# Designing a minibinder for an ester cyclase

The target is an ester cyclase from a Verrucomicrobiota bacterium.

Target sequence: MTTPQENKALARRAIDEVWNKGNLAVAREVYGTDFVSHQHSHPNVRDVRGVSALVQFVREFRDAFPDFHDTIDDQVAEGDKVVTRFTSTGTHKGVLMGLPPTNKRATWMGIAIDRIEDGKIVEEWVSWDLFGMMQQLSAIT

Starting binder: GPFDIFGDAKEFAKELSPEAREYVREVFKGGSDYDREEKRRIRERFLRVLGDPELARLAEKYIDRYGLLEFLLALLIMLERE

A model of the two together, with the target as the first chain:
């Protein structure tokens, strides 16, 4: 069993390398083969299942926001779980969920709980302010 | 991607009557912090202003998939970009 400190480092590595740098090969190093992310930003958003689906999800966001960045605001770990509170930012320069570029900058917050098993992230519960991000992409003229 | 809300909203918006478009533009003028009962009333009114049973069924599918307020906001955004 990895320590809480090791678990925090693993979750931080996933954010820093996969999300912030786009090192998608690192995803297969830090996530378990049967990884699942429960997307709780909206109750009907489907789970992201498997590392390949996660990589595609990350690619779509980074293509939509080429300057995408997650700032880790806080981390707490106990047992096999890490809680990460984060702030995401980006400038909307590519297609996002079917929306053509607006060139607007958005900032939104979120919280993820990652479950660690055998030194890998195997399950995640995440909620982030999808509605607030959408509002910031709305025209205000 | 796994969540194509704006693509679906864009195609759905093409089917909106002038009355339905007006309703979508007005939903958020008082803010967006609606409770459960207010959301129920917004849903009922939205479906009613559509006027077409097939369009209402499609709207219910998207509301179930994306959420009521999320789908209405996506419609508003696509209308703003017309």
């Amino acid at each position: 069993m990895t320590t809480p400190q090791e678990n925090k480092a693993l979750a931080r590595r996933a954010i820093d390398e996969v999300w912030n740098k786009g090192n998608l090969a690192v995803a297969r190093e830090v996530y378990g083969t049967d990884f699942v992310s429960h997307q709780h930003s909206h109750p009907n958003v489907r789970d992201v299942r498997g590392v390949s689906a996660l990589v595609q999800f990350v690619r779509e966001f980074r293509d939509a926001f080429p300057d995408f960045h997650d700032t880790i605001d806080d981390q707490v770990a106990e047992g096999d779980k890490v809680v990460t509170r984060f702030t995401s930012t980006g400038t909307h320069k590519g297609v996002l969920m079917g929306l053509p570029p607006t060139n607007k900058r958005a900032t939104w917050m979120g919280i993820a709980i990652d479950r660690i098993e055998d030194g890998k992230i195997v399950e995640e519960w995440v909620s982030w302010d999808l509605f607030g991000m959408m509002q910031q992409l709305s025209a205000i003229t | 991607g796994p969540f194509d809300i704006f693509g679906d909203a864009k195609e759905f918006a093409k089917e909106l009557s002038p009355e339905a478009r007006e309703y979508v533009r007005e939903v958020f003028k008082g803010g967006s912090d609606y409770d459960r009962e207010e959301k129920r009333r917004i849903r009922e009114r939205f479906l009613r202003v559509l006027g077409d049973p097939e369009l209402a069924r499609l709207a219910e599918k998207y509301i179930d998939r994306y959420g009521l307020l999320e789908f209405l906001l996506a419609l508003l955004i696509m209308l703003e970009r017309e």

Every structure and outcome here is a computer prediction, with no laboratory measurement behind it.

## 1. What does D4→R + L73→F + E80→A do to the starting binder?

The variant is predicted to bind much more weakly, so the starting binder remains the working design. Originally, binder D4 hydrogen-bonds to the target's G98 backbone, L73 rests against target F131, M134 and Q135, and E80 hydrogen-bonds to target S138 and A139. The variant cannot be placed reliably, so its contacts offer no explanation.

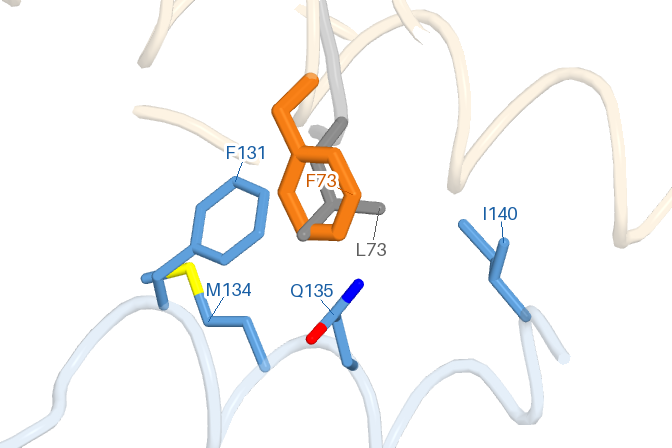
L73→F near target F131, M134, Q135 and I140, with the old side chain gray, the new one orange and target residues blue. The close-ups each come from a single predicted structure, whose polar contacts are dashed; the text counts only contacts that most of the models share.

## 2. How does L69→R fare?

The modelled interface improves, and this becomes the working design. In the binder's fifth helix, leucine and arginine both lie against target F131. Arginine may add an attraction between its positive charge and the aromatic ring, though the contacts alone do not establish this.

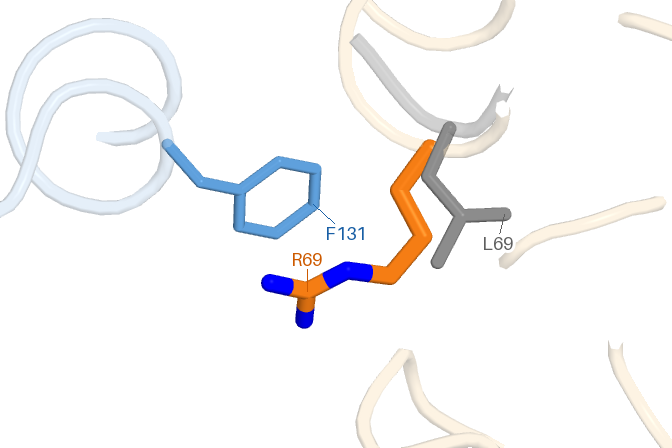
L69→R beside target F131.

## 3. What follows from I5→V + S32→A + L73→Y?

Predicted binding is far weaker, and the variant is dropped. Binder V5 still meets target M97, and A32 still meets target F131. Y73 keeps leucine's partners and hydrogen-bonds to target S138, while binder E80 loses its hold on target S138 and A139. Tyrosine may displace E80, but no mutation is isolated.

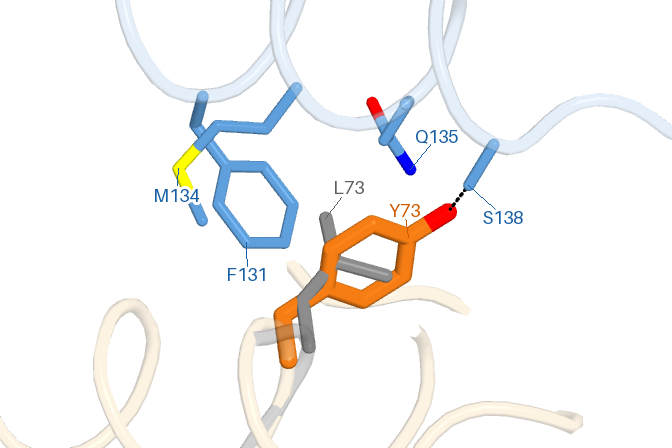
L73→Y with target F131, M134, Q135 and S138.

## 4. What is the effect of G1→R + L73→F?

The modelled interface deteriorates sharply, so neither mutation is kept. Binder G1 only grazes target E60, and arginine finds no lasting partner. F73 reaches target S138, but binder E80 loses its hydrogen bonds and E70 leaves target M134. A bulky ring at 73 may crowd its neighbours.

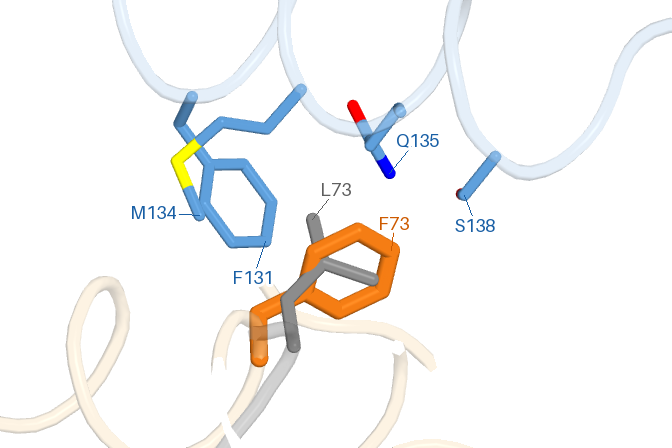
L73→F with target F131, M134, Q135 and S138.

## 5. What happens with P2→M + D4→N?

This pair is predicted to bind more tightly and joins the working design. In the binder's opening loop, proline merely brushes target R46 and E60. Methionine nestles among target F57, E60, F61, L96 and M97, and its backbone hydrogen-bonds to E60. Binder N4 gives up aspartate's hydrogen bond to target G98, and binder R65 is no longer near the like-charged target R46. Covering a largely hydrophobic patch plausibly drives the gain, though P2→M is not tested alone.

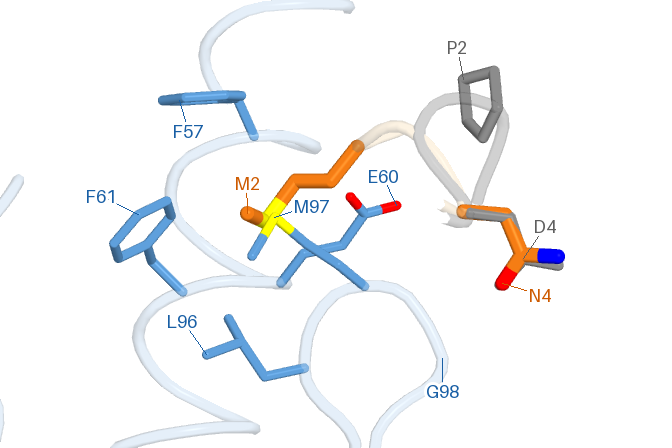
P2→M + D4→N with target F57, E60, F61, L96, M97 and G98, the old binder overlaid on the new pose.

## 6. Does K61→E + G67→E change anything?

The pair is predicted to be harmless but no help, and the working design stands. Binder position 61 has no stable target partner either way. In the loop before the fifth helix, E67 lies against target H42 and P43, where glycine only skims H42. The extra contact brings no evident benefit.

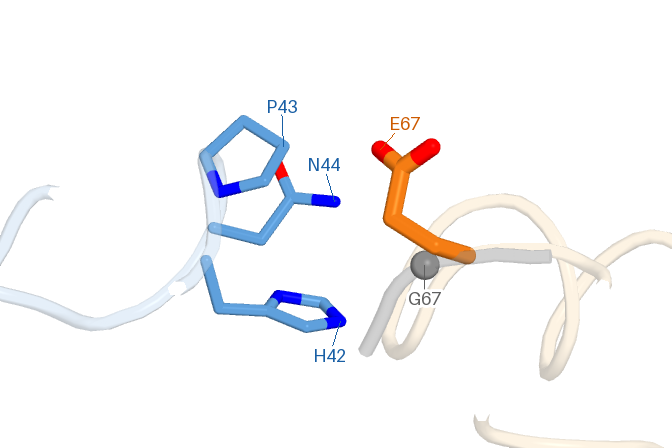
G67→E near target H42, P43 and N44.

## 7. What about K61→E alone?

Predicted binding is essentially unchanged, and the mutation is left out. Neither side chain at this fourth-helix position engages the target, which probably explains why reversing the charge matters little. This also suggests that G67→E is neutral in the previous variant.

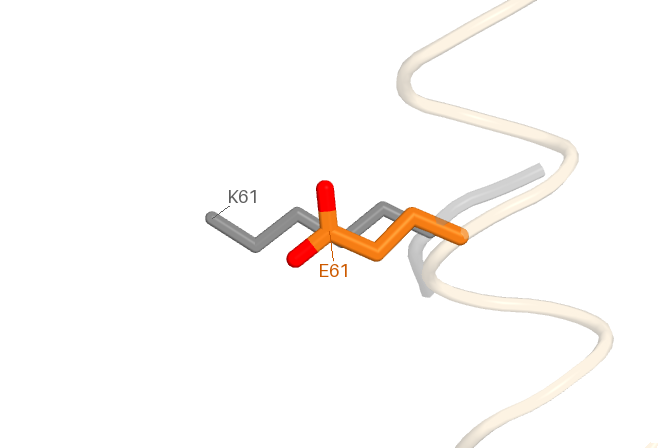
K61→E, with no target residue close enough to draw.

## 8. Where does F3→Y + L73→Q lead?

The variant is predicted to bind more weakly and is set aside. Binder Y3 keeps phenylalanine's contact with target M97 and adds target H42 and V45. Q73 retains leucine's partners, but its polar amide may be a poor match for target F131 and M134.

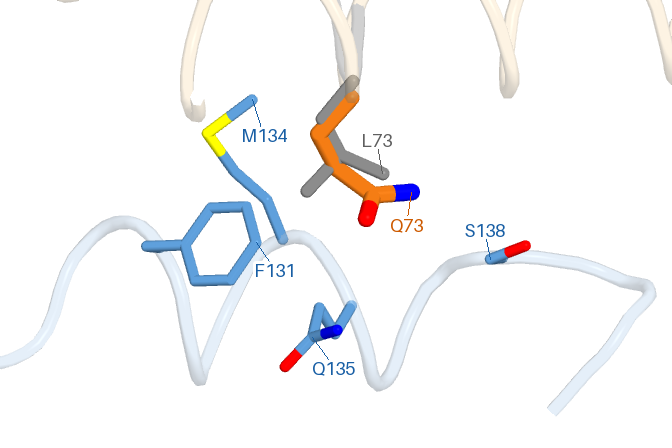
L73→Q with target F131, M134, Q135 and S138.

## 9. How does F3→Y + D64→S + E70→M compare?

The modelled interface holds level, so the working design stays. Binder Y3 adds target V45, and S64 preserves a backbone hydrogen bond to target N44. M70 extends glutamate's contacts with target F131 and M134 to H42 and L130, without net gain. Since F3→Y is tolerated here, L73→Q is the likelier cause of the previous loss.

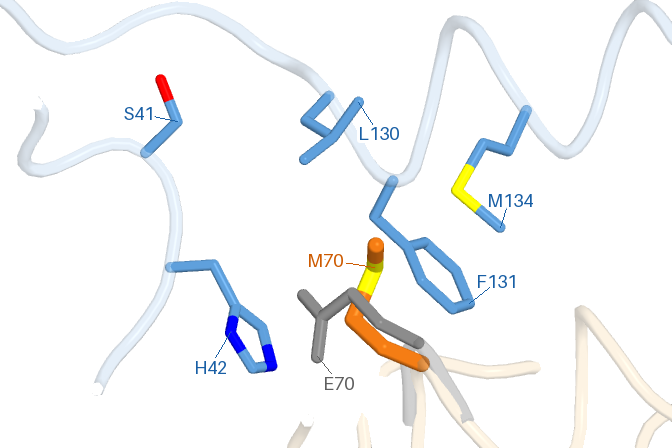
E70→M with target S41, H42, L130, F131 and M134.

## 10. What comes of D64→H + L73→V + R81→W?

The combination is predicted to be harmful and is discarded. Binder H64 keeps the backbone bond to target N44 and also leans on it, while W81 adds target P100 to arginine's contact with L99. V73 touches the same residues as leucine, though its shorter side chain may fill the space less well. The contacts show no clear cause.

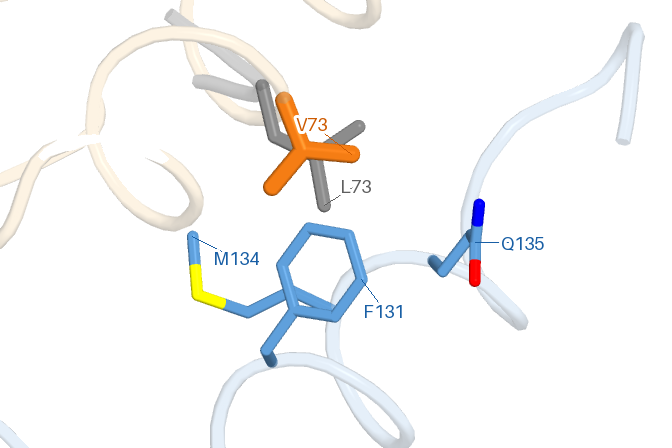
L73→V with target F131, M134 and Q135.

## 11. What does M2→E + N4→L + D64→N do?

Predicted binding weakens, and the working design is retained. Binder E2 loses all of methionine's contacts, as might be expected of a charge offered to a hydrophobic patch beside the acidic target E60. Binder N64 loses the bond to target N44. L4 picks up a backbone bond to that residue and settles against target M97, apparently without compensating.

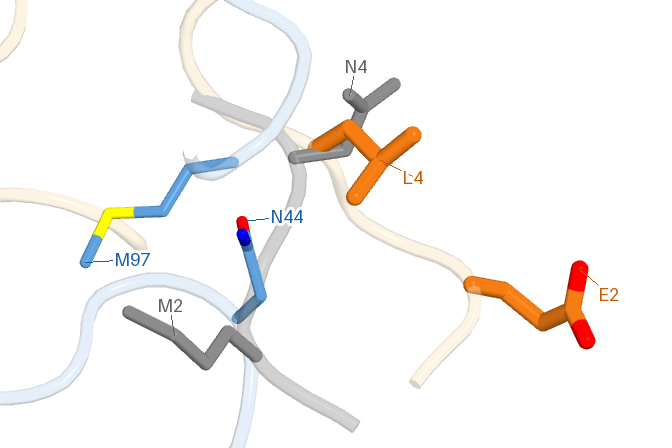
M2→E + N4→L near target N44 and M97, the old binder overlaid on the new pose.

## 12. How does N4→L + S32→W + Y66→Q turn out?

The modelled interface deteriorates greatly, so nothing carries forward. Binder L4 sits more closely against target M97 than asparagine does, W32 meets target F131 as serine does, and Q66 turns a glancing contact with target H42 into a backbone hydrogen bond. These contacts do not explain the loss, although tryptophan may be too large for a serine's place.

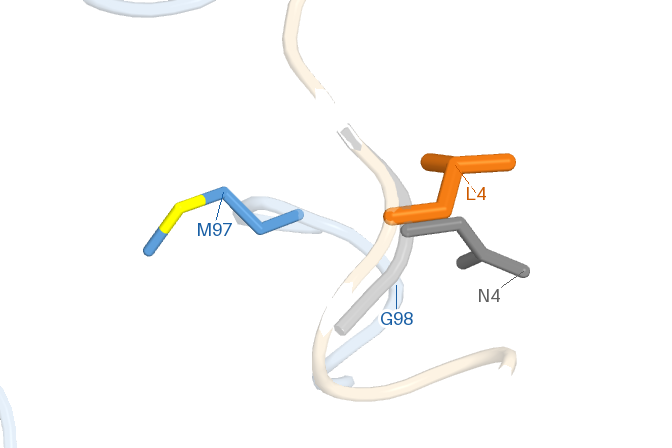
N4→L beside target M97 and G98.

## 13. What is the result of N4→D + R48→K + R69→L?

The variant is predicted to bind more weakly and is not adopted. Binder position 4 still only grazes target M97 and G98, and position 48 stays out of contact. L69 still meets target F131, but binder M2 slips off target F57 and E60. The loss fits the earlier advantage of arginine at 69, though the other mutations may contribute.

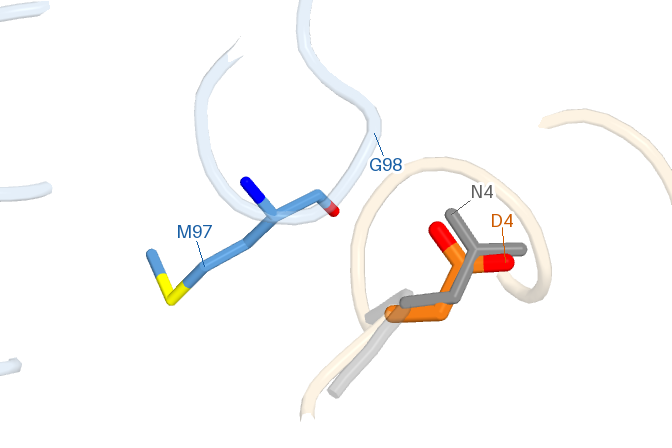
N4→D beside target M97 and G98.

## 14. How does Y66→F + L73→F affect the interface?

It deteriorates in the model, leaving the working design in place. Binder F66, like tyrosine, just brushes target H42. F73 again reaches target S138 while binder E80 loses its bond there. Binder F28 and I77 also leave target F131 and L99, respectively. Crowding by the ring is again a reasonable inference.

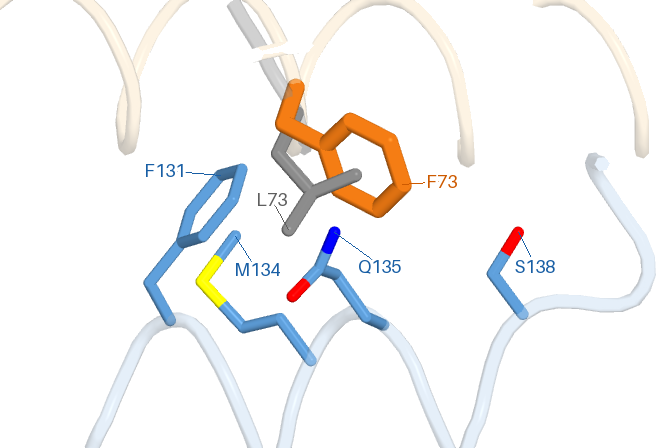
L73→F with target F131, M134, Q135 and S138.

## 15. What happens with D8→E + R65→M + G67→E?

Tighter binding is predicted, and all three mutations enter the working design. Binder position 8 remains out of contact. Where R65 only skims target H42 and N44, M65 lies against target R46 and hydrogen-bonds through its backbone to target H40. Binder E67 also bonds to H40. Removing a positive charge may ease the approach to R46. Because G67→E appears neutral earlier, any benefit from it may depend on its companions.

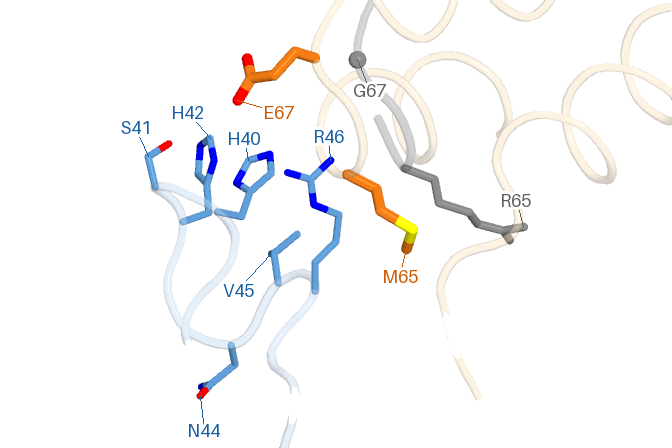
R65→M + G67→E along the target loop from H40 to R46.

## 16. What does R69→I do?

This single mutation is predicted to be very harmful, so arginine stays. R69 lies against target F131, whereas the isoleucine variant has no dependable pose from which to read contacts. Its short, branched side chain may suit both the binder's helix and the target's ring poorly.

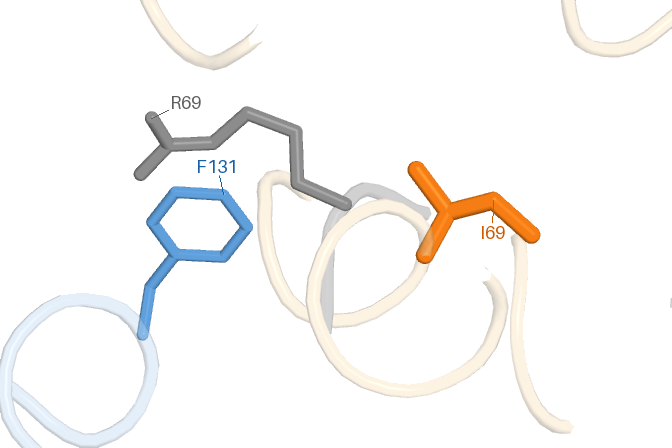
R69→I near target F131, the variant overlaid on the earlier design's pose.

## 17. What follows from F3→R + F28→L + E67→G?

The variant is predicted to bind far more weakly and is rejected. Binder R3 gains contacts with target N44, but abandons target M97 and puts a positive charge beside target R46. Binder L28 loses phenylalanine's contact with target F131, and G67 loses the bond to target H40. Any of these could contribute.

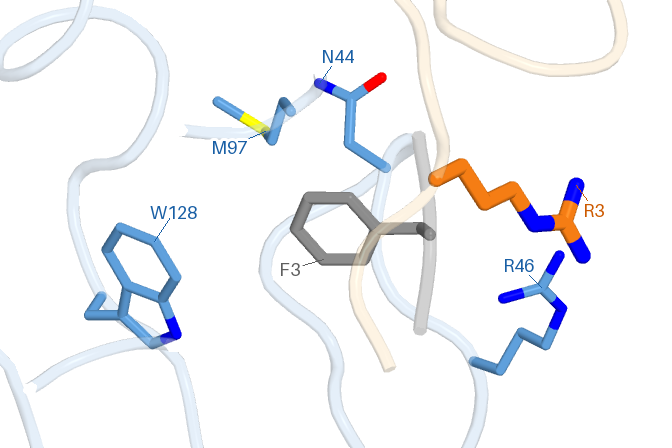
F3→R with target N44, R46, M97 and W128.

## What this target wants from a binder

The best design is variant 15, carrying P2→M + D4→N + D8→E + R65→M + G67→E + L69→R. It is predicted to bind much more tightly than the start, with a confidently modelled interface.

Final binder: GMFNIFGEAKEFAKELSPEAREYVREVFKGGSDYDREEKRRIRERFLRVLGDPELARLAEKYIDMYELREFLLALLIMLERE

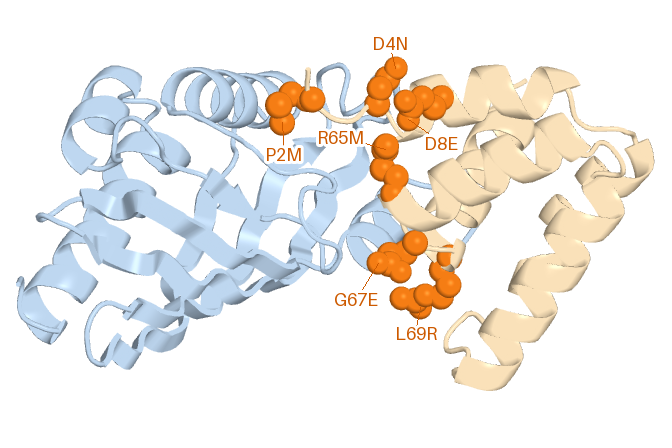
The final complex, with the target pale blue, the binder pale orange and side chains that differ from the start shown as orange spheres.

The predictions favor hydrophobic side chains near the binder's N-terminus: M2 against target F57 and E60, and F3, I5 and F6 around target M97. Variants with a charge at 2 or 3 fare poorly.

Target F131 and M134 anchor a second patch. Binder F28, S32, R69, E70 and L73 surround F131, while F6 and I77 join E70 and L73 against M134. Arginine at 69 has the most direct support, outperforming both leucine and isoleucine. Leucine looks best at 73: every variant with an aromatic, polar or shorter replacement is predicted to bind more weakly, although each carries other mutations.

At the target's H40 to R46 loop, the predictions favor an uncharged binder residue at 65 together with a hydrogen-bonding glutamate at 67. They argue against positive charge near target R46, and against adding bulk merely to make more contacts.